# Fitting a nanobody to a Blastococcus endonuclease domain

A methionine on a helix marks this site, with valines, leucines and several arginines around it. The target is an endonuclease domain-containing protein from Blastococcus, and the binder is a nanobody. All structures and changes in binding here are computed, not measured.

Target: MPVTSALRTAWDVAALESLGTAVSALDAMVRAGSVDQAALDSMVRSGAGRWGVTRVRRAVGLIDPRAASPPESRVRVALVMAGLQPVLQYEIETHEGLVHVDLAFPEARLAVEYEGAYHFEEDQIVRDDARYARLRRAGWTVIRLSAADLRDLDAVVARIRAALA

Starting nanobody: QVQLQESGGGLVQAGGSLRLSCAASGRISLNTIMGWYRQAPGKERELVATILSFGYTNYADSVRGRFTIARDNAKNTVYLQMNSLNPEDTAVYYCNAGPVYRSPRTTYNYWGQGTQVTVSS

Backbone model:
Amino acid sequence: MPVTSALRTAWDVAALESLGTAVSALDAMVRAGSVDQAALDSMVRSGAGRWGVTRVRRAVGLIDPRAASPPESRVRVALVMAGLQPVLQYEIETHEGLVHVDLAFPEARLAVEYEGAYHFEEDQIVRDDARYARLRRAGWTVIRLSAADLRDLDAVVARIRAALA
Amino acid sequence: QVQLQESGGGLVQAGGSLRLSCAASGRISLNTIMGWYRQAPGKERELVATILSFGYTNYADSVRGRFTIARDNAKNTVYLQMNSLNPEDTAVYYCNAGPVYRSPRTTYNYWGQGTQVTVSS
């Protein structure tokens, strides 16, 4: 398979960046359509770009372009590498309608949400608070992660693991 | 469509060893986790071990140190080396293949037919 410049860039990112960063970038590239996931699979299997293939295989094995943001990708990867299996794109049925969450452990009724670095717009703050209140009324535990929390993903995993106990 | 075929089960004395194999027909993506589960009579199916396409493994506490999972991507085959077997390991062992990340809309989750492992005391 011919190697495009986008495919070469994806390889270089996957080979050179930390795992969470690499997966985040690959998720975004595949979601945007600049790189084909099947082409990445083929390139890894054939050994194309042989330098760094071990790191690239790891990153490609963990992509999921449904991730809406880099923080979501990073948390998801950390959870899988800790032996946990989050459910993606989960919809929670409540008395007040469906609530969509990006990461869930339904058997434990646990949702994990990333809050952007900030959001000062009143409409968004009100919708977020109402959304979390609906989840809690439906019997769900919600772990809300900040940008600061993501500086220590081991601590995030430990917090989630404790909530699953 | 992927089909999983287990082999290698049987009767073994306590303290012995067995090696299970699971061959997958069809294409297995790099985003596929493979593994072994087991079900003893009257009990729920439980995780034994999993392995990601790049070799990262996870084990149930009850088998850690005694069982080793391995994956040959070229042959689409996963193996379970079971050492120091005891009667509590007696179960039907099932091969599983599915996505690394679960989703209500994810369509594939494949199971083999199972292979019996019996450990006599």
């Amino acid at each position: 398979m011919p190697v495009t410049s986008a495919l070469r860039t994806a390889w270089d990112v996957a080979a050179l960046e930390s795992l969470g960063t690499a997966v985040s970038a690959l998720d975004a590239m595949v979601r945007a359509g600049s790189v084909d996931q099947a082409a990445l699979d083929s390139m890894v299997r054939s050994g194309a770009g042989r330098w760094g293939v071990t790191r690239v295989r790891r990153a490609v094995g963990l992509i999921d372009p449904r991730a809406a943001s880099p923080p979501e990708s990073r948390v998801r990867v950390a959870l899988v590498m800790a032996g946990l299996q989050p459910v993606l794109q989960y919809e929670i049925e409540t008395h007040e309608g469906l609530v969509h969450v990006d990461l869930a452990f339904p058997e434990a009724r646990l949702a994990v949400e990333y809050e952007g670095a900030y959001h000062f717009e009143e409409d968004q703050i009100v919708r977020d608070d109402a959304r979390y209140a609906r989840l809690r009324r439906a019997g769900w535990t919600v772990i809300r992660l900040s940008a600061a929390d993501l500086r220590d993903l081991d601590a995030v995993v430990a917090r989630i693991r404790a909530a699953l106990a | 469509q992927v089909q999983l075929q287990e082999s290698g089960g049987g009767l073994v004395q306590a303290g012995g060893s067995l090696r299970l194999s699971c061959a997958a027909s069809g294409r297995i993506s790099l985003n596929t986790i493979m593994g072994w589960y087991r079900q003893a009579p009257g009990k729920e199916r439980e995780l034994v071990a999993t392995i990601l396409s790049f070799g990262y493994t996870n084990y149930a506490d009850s088998v850690r140190g005694r069982f080793t999972i391995a994956r040959d991507n070229a042959k689409n085959t996963v193996y379970l080396q079971m050492n120091s077997l005891n009667p509590e390991d007696t179960a039907v062992y099932y091969c599983n293949a599915g996505p690394v990340y679960r989703s209500p809309r994810t369509t594939y989750n494949y199971w083999g037919q199972g292979t019996q492992v019996t450990v006599s005391s």

Numbering is sequential along each chain, not by an antibody scheme. Each trial mutates the parent, meaning the best nanobody so far.

## CDR1 beside the target helices

What do I28D and N31E do together? They are expected to reduce affinity sharply. In the parent, the Ile28 backbone hydrogen-bonds to target Arg45, and Asn31 to target Gln37 and nearby backbone. The variant cannot be placed reliably, perhaps because glutamate lacks asparagine's hydrogen-bond donor. Neither mutation is kept.

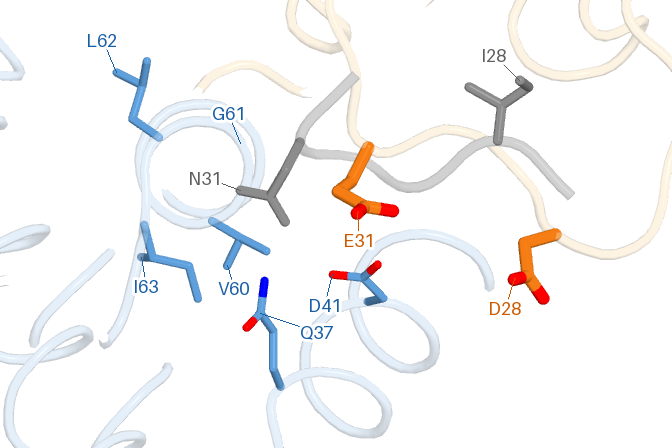
I28D and N31E are laid onto the parent's pose, with old side chains gray, new ones orange, and target residues including Gln37, Gly61 and Ile63 blue. Throughout, dashed lines are the polar contacts of just the one model drawn; the description keeps to bonds found in a majority of the models.

How does R27Q fare? It is predicted to be helpful and is carried forward. Binder Arg27 lies close to target Arg45, whereas glutamine only grazes it. Removing a repulsion between positive charges probably explains the gain.

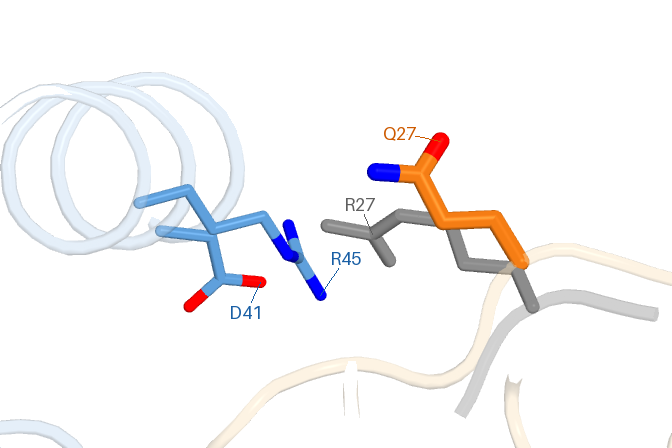
R27Q is shown with target Asp41 and Arg45.

## CDR2 and CDR3 around the hydrophobic patch

What follows from Y56G with R102A? Predicted binding hardly changes, so the parent stays. Glycine gives up the tyrosine's contacts with target Met81. Alanine loses a salt bridge to target Glu107 but keeps the packing against Val87 and the backbone pairing with Leu88.

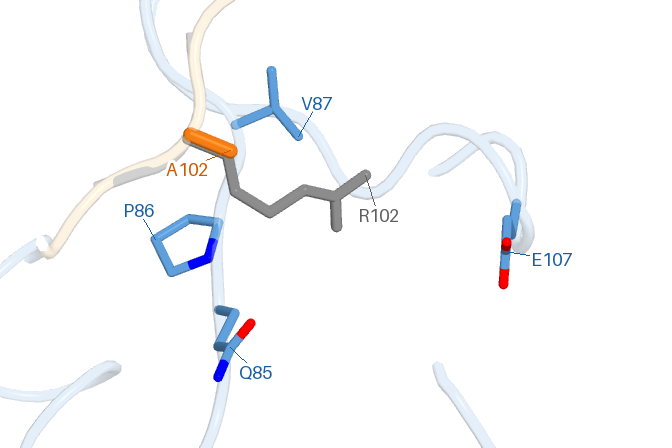
R102A is shown with target Gln85, Pro86, Val87 and Glu107.

And if R102A accompanies Y101F? The modelled interaction gets stronger, and both enter the parent. Binder Phe101 loses the hydroxyl's bond to the target Leu62 backbone, stays against Leu62, Asp64, Arg76, Val80 and Leu88, and bonds through its backbone to Arg66. Binder Ala102 retains its backbone pairing. This partly greasy pocket may prefer a plain ring, although neither mutation is tested alone.

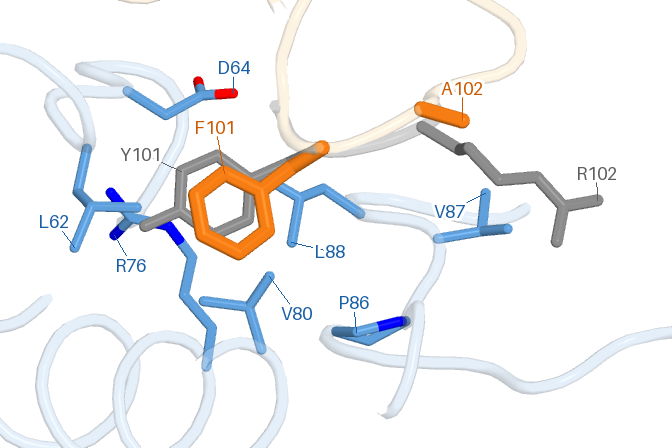
Y101F and R102A appear among target Leu62, Arg76, Val80 and Leu88.

What does adding a hydroxyl through F54Y do? The variant is expected to be a weaker binder and is dropped. The ring still meets target Arg57, Arg58 and Leu62 but leaves Gly61 and Met81, and binder Tyr56 also loses hold of that methionine. A polar tip may fit poorly here.

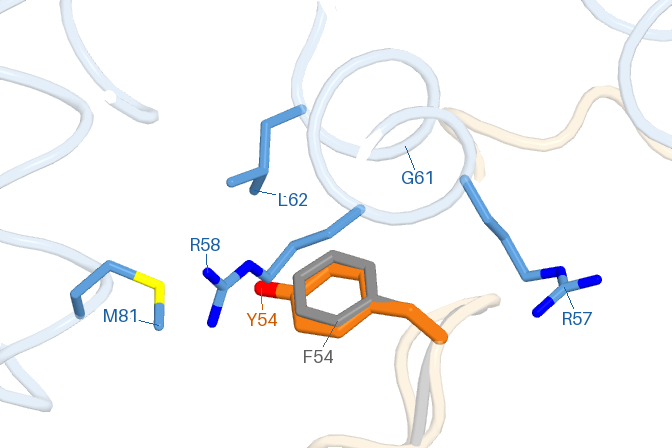
F54Y is shown with target Arg57, Arg58, Leu62 and Met81.

How do Y56Q and S103Y work out? They are expected to enhance affinity, and both are kept. Binder Gln56 still rests on target Met81, now bonding to the Val80 backbone. Binder Tyr103 trades serine's bonds to target Arg66 and Leu88 for one to Glu72, and lies against all three plus Asp64 and Gln89. That broader coverage plausibly contributes.

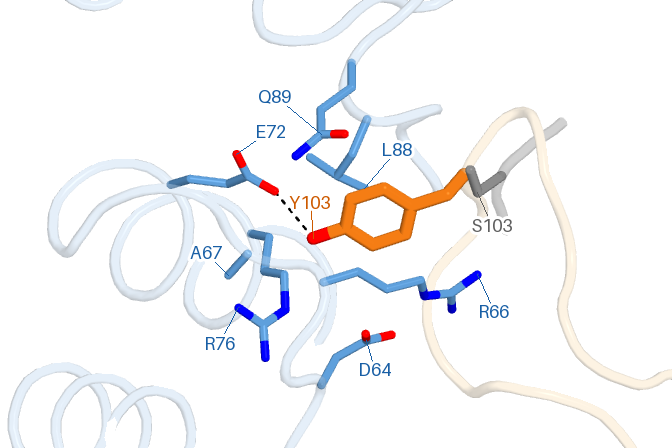
S103Y appears among target Asp64, Arg66, Glu72, Leu88 and Gln89.

Does A102V make a difference? It is predicted to be harmless but no improvement, so alanine stays. Valine adds contact with target Gln85 and preserves the backbone pairing with Leu88. Arginine, alanine and valine all make that pairing, which suggests the side chain is secondary.

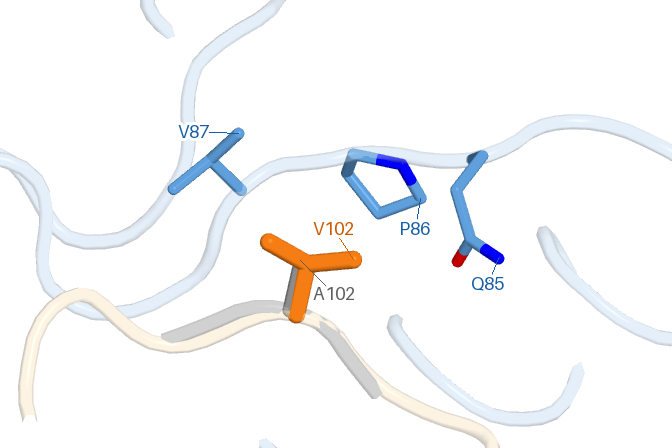
A102V is shown with target Gln85, Pro86 and Val87.

What about Y103Q with T107I? The modelled interaction gets weaker, and the parent stands. Binder Gln103 hydrogen-bonds to target Asp64 and Arg66 but loses the ring's contacts with Glu72, Leu88 and Gln89. Binder Ile107 loses only a glancing contact, so the missing ring is the likelier cause.

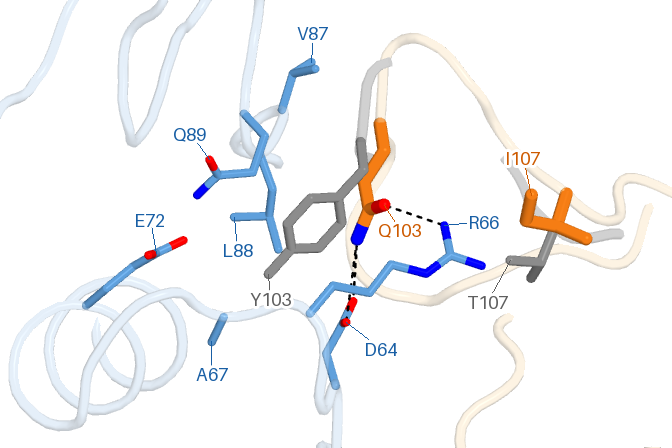
Y103Q and T107I appear with target Asp64, Arg66, Glu72 and Gln89.

## Across the three loops

What happens with N31L and V100F? By the model, this variant is far less likely to bind, and it is discarded. No dependable pose emerges. Leucine cannot reproduce binder Asn31's bonds to target Gln37 and the Ile63 backbone, while phenylalanine may crowd a spot where valine only brushes the target. Either could be responsible.

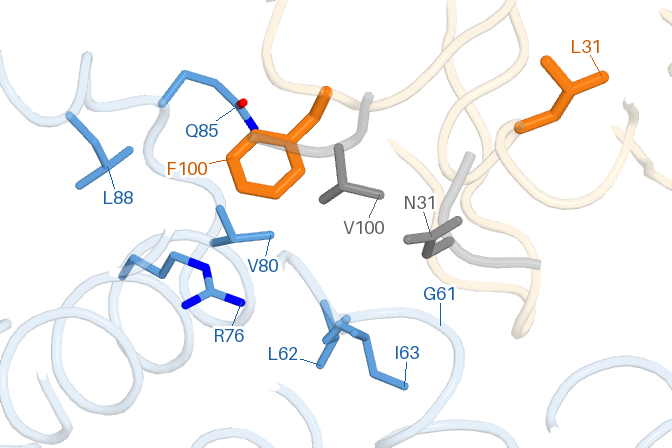
N31L and V100F are laid onto the parent's pose near target Gly61, Ile63, Val80 and Gln85.

How does T107Y compare with the parent? Expected affinity is about the same, so threonine remains. Tyrosine rests against target Arg66, which threonine scarcely reaches, but the added contact brings no evident benefit.

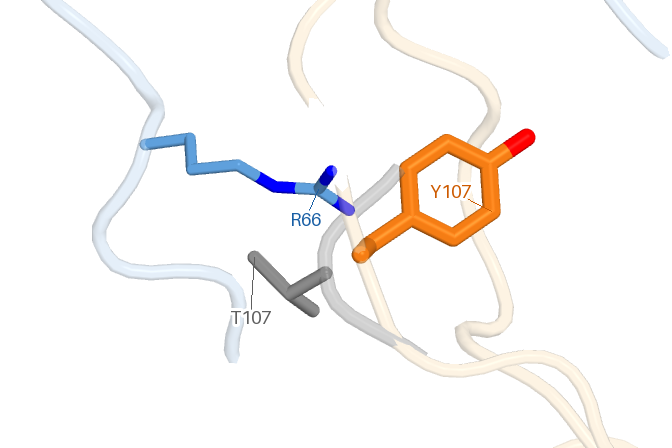
T107Y is shown with target Arg66.

What is the effect of L52K? It is predicted to be very harmful and is rejected. Binder Leu52 only skims target Val80, yet with lysine, which finds no stable partner, the nanobody shifts and its Phe101 and Ala102 lose contacts. A charge beside the hydrophobic patch may be costly to bury.

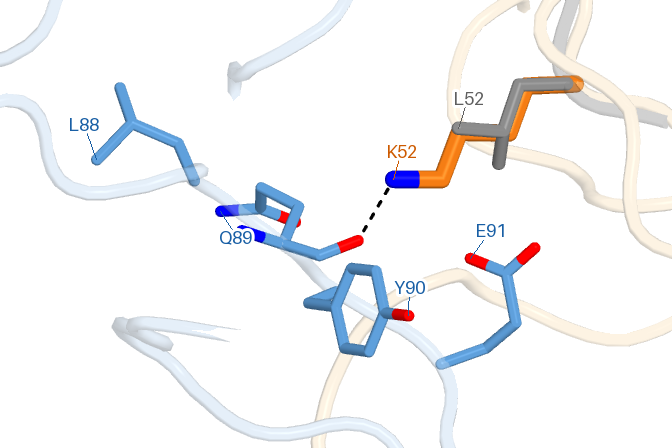
L52K is shown with the parent laid onto the new pose, near target Leu88, Gln89, Tyr90 and Glu91.

Where do L30F and S53E lead? The modelled interaction gets much weaker, and neither is kept. Binder Glu53 gains a salt bridge to target Arg57, and binder Phe30 extends leucine's packing to target Val60. However, the CDR1 backbone loses its bonds to target Asp41 and Arg45, perhaps because the larger ring displaces the loop.

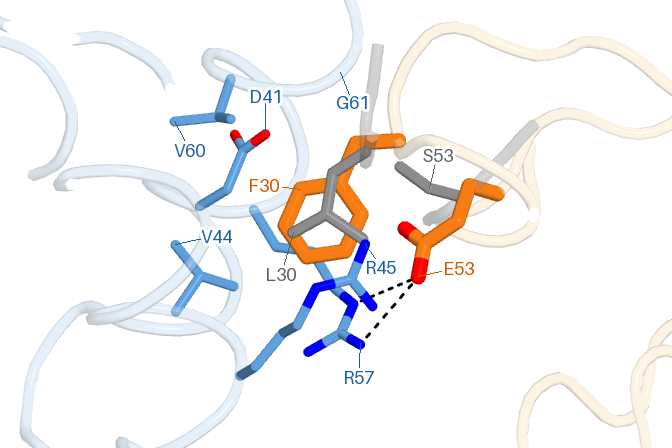
L30F and S53E appear with target Asp41, Arg45, Arg57 and Val60.

What comes of Q56Y with R105S? Predicted affinity holds level, and the parent is unchanged. Binder Tyr56 bonds to the backbone of target Met81 instead of Val80. Binder Ser105 keeps the bond to target Arg66, which uses only the binder's backbone. This hints that Tyr103 mattered more than Gln56 in the binder's earlier gain.

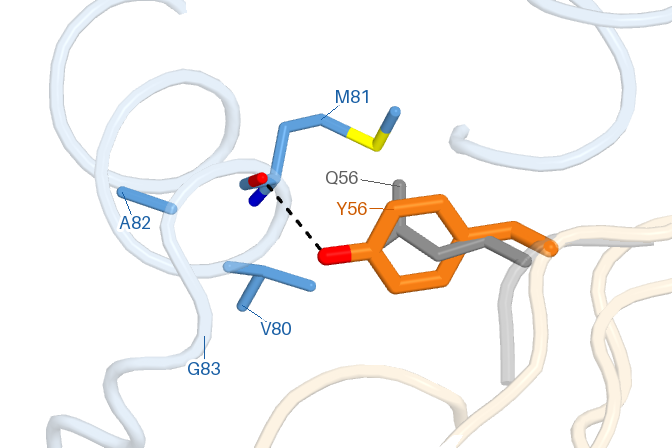
Q56Y is shown with target Val80, Met81, Ala82 and Gly83.

## CDR1 and the rim of the site

How do S29K and P99D fare? The variant is expected to be a much weaker binder and is set aside. Both original residues touch the target only lightly. Binder Lys29 grazes target Asp41 and Arg45, binder Asp99 has no lasting contact, and binder Asn31, Phe54 and Phe101 each lose some packing while other contacts form. The contacts do not clearly explain so large an effect.

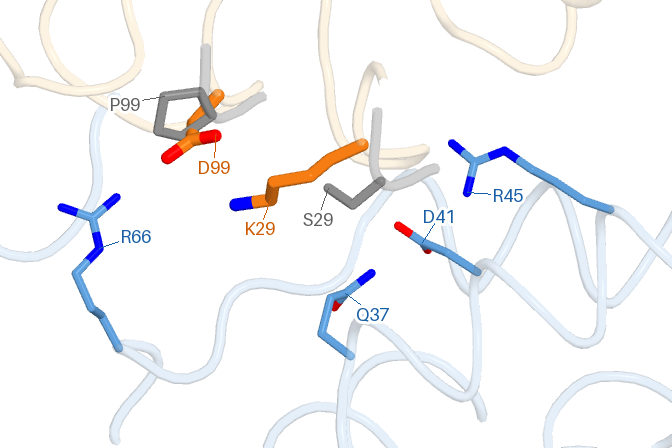
S29K and P99D appear with target Gln37, Asp41, Arg45 and Arg66.

What if N31Y is paired with S53T? The pair is expected to reduce affinity and is not adopted. Binder Tyr31 bonds to target Gln37 and Asp41 but loses the Ile63 backbone, and binder Thr53 makes no steady contact. The CDR1 backbone bonds to target Asp41 and Arg45 also go, suggesting that the ring unseats the loop.

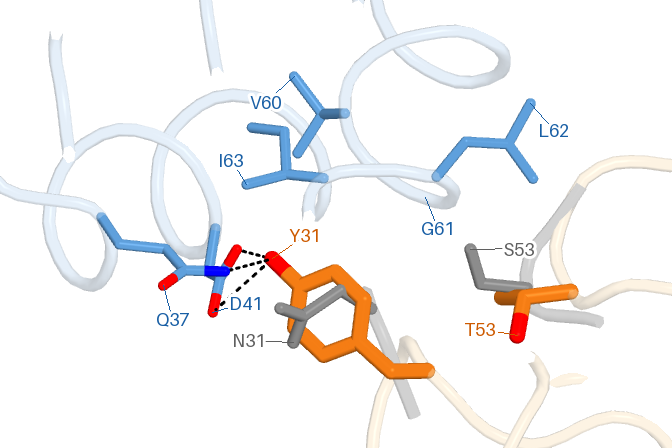
N31Y and S53T appear with target Gln37, Asp41, Gly61 and Ile63.

And N31I with T107K? By the model, binding becomes far less likely, so the parent stays. Neither new side chain holds on to the target, the pose moves, and CDR1 again loses its backbone bonds. Losing asparagine's compact amide is a plausible cause, though lysine near target Arg66 could contribute.

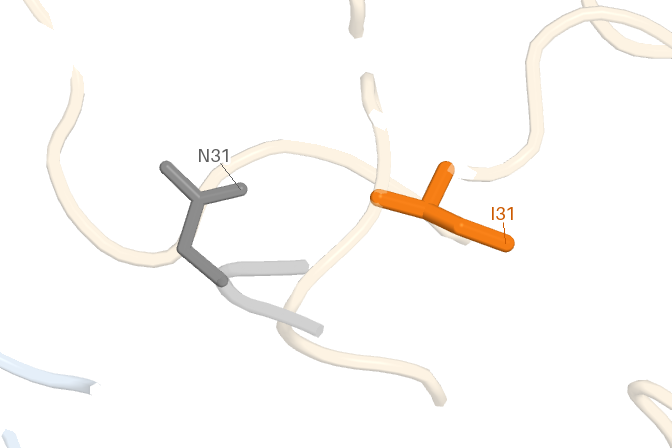
N31I is shown with the parent laid onto the new pose and no target residue close enough to draw.

What do Q27W and S29Y bring? They are predicted to be harmful and are left out. Binder Trp27 leaves target Arg45 for Ala38, and binder Tyr29 settles against target Gln37 and Ala38. Meanwhile, binder Asn31 and Phe101 lose contacts, so added bulk at the rim may disturb the fit elsewhere.

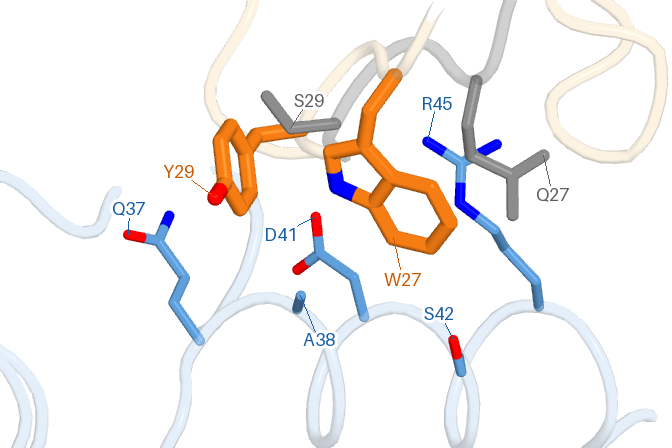
Q27W and S29Y appear with target Gln37, Ala38, Asp41 and Arg45.

## The whole interface

The best design carries R27Q, Y56Q, Y101F, R102A and S103Y. It is expected to be a much stronger binder than the starting nanobody, and its interface is modelled with confidence.

Its sequence: QVQLQESGGGLVQAGGSLRLSCAASGQISLNTIMGWYRQAPGKERELVATILSFGQTNYADSVRGRFTIARDNAKNTVYLQMNSLNPEDTAVYYCNAGPVFAYPRTTYNYWGQGTQVTVSS

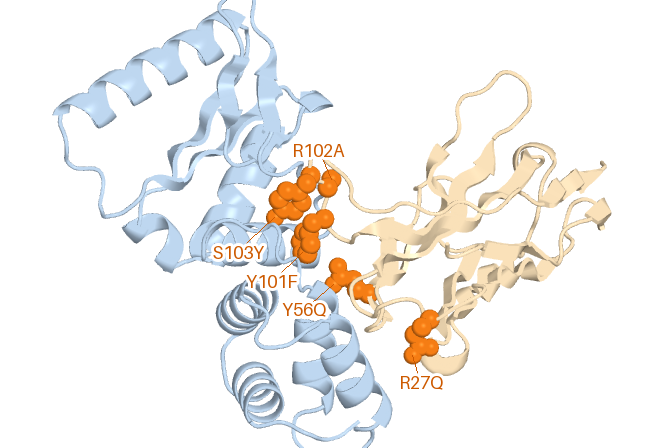
The whole complex shows the target in pale blue and the binder in pale orange, with side chains that differ from the start as orange spheres.

The predictions favor three aromatic anchors on the binder. Phe54 lies against target Leu62 and Met81, and Phe101 against target Leu62, Arg76, Val77 and Val80, both apparently suited to rings without a hydroxyl. Binder Tyr103 covers a more polar surface and hydrogen-bonds to target Glu72.

In CDR1, they favor neutral Gln27 beside target Arg45, together with the binder's original Leu30 and Asn31 and the loop's backbone bonds. Every replacement of Asn31 lowers predicted affinity, although each comes with a second mutation. Binder positions 56, 102, 105 and 107 appear more tolerant, with 102 and 105 bonding through their backbones.

The predictions argue against positive charge at binder positions 27 and 52 and, less certainly, against extra bulk in CDR1. A new contact or salt bridge seems to count for little when existing contacts are lost in making it.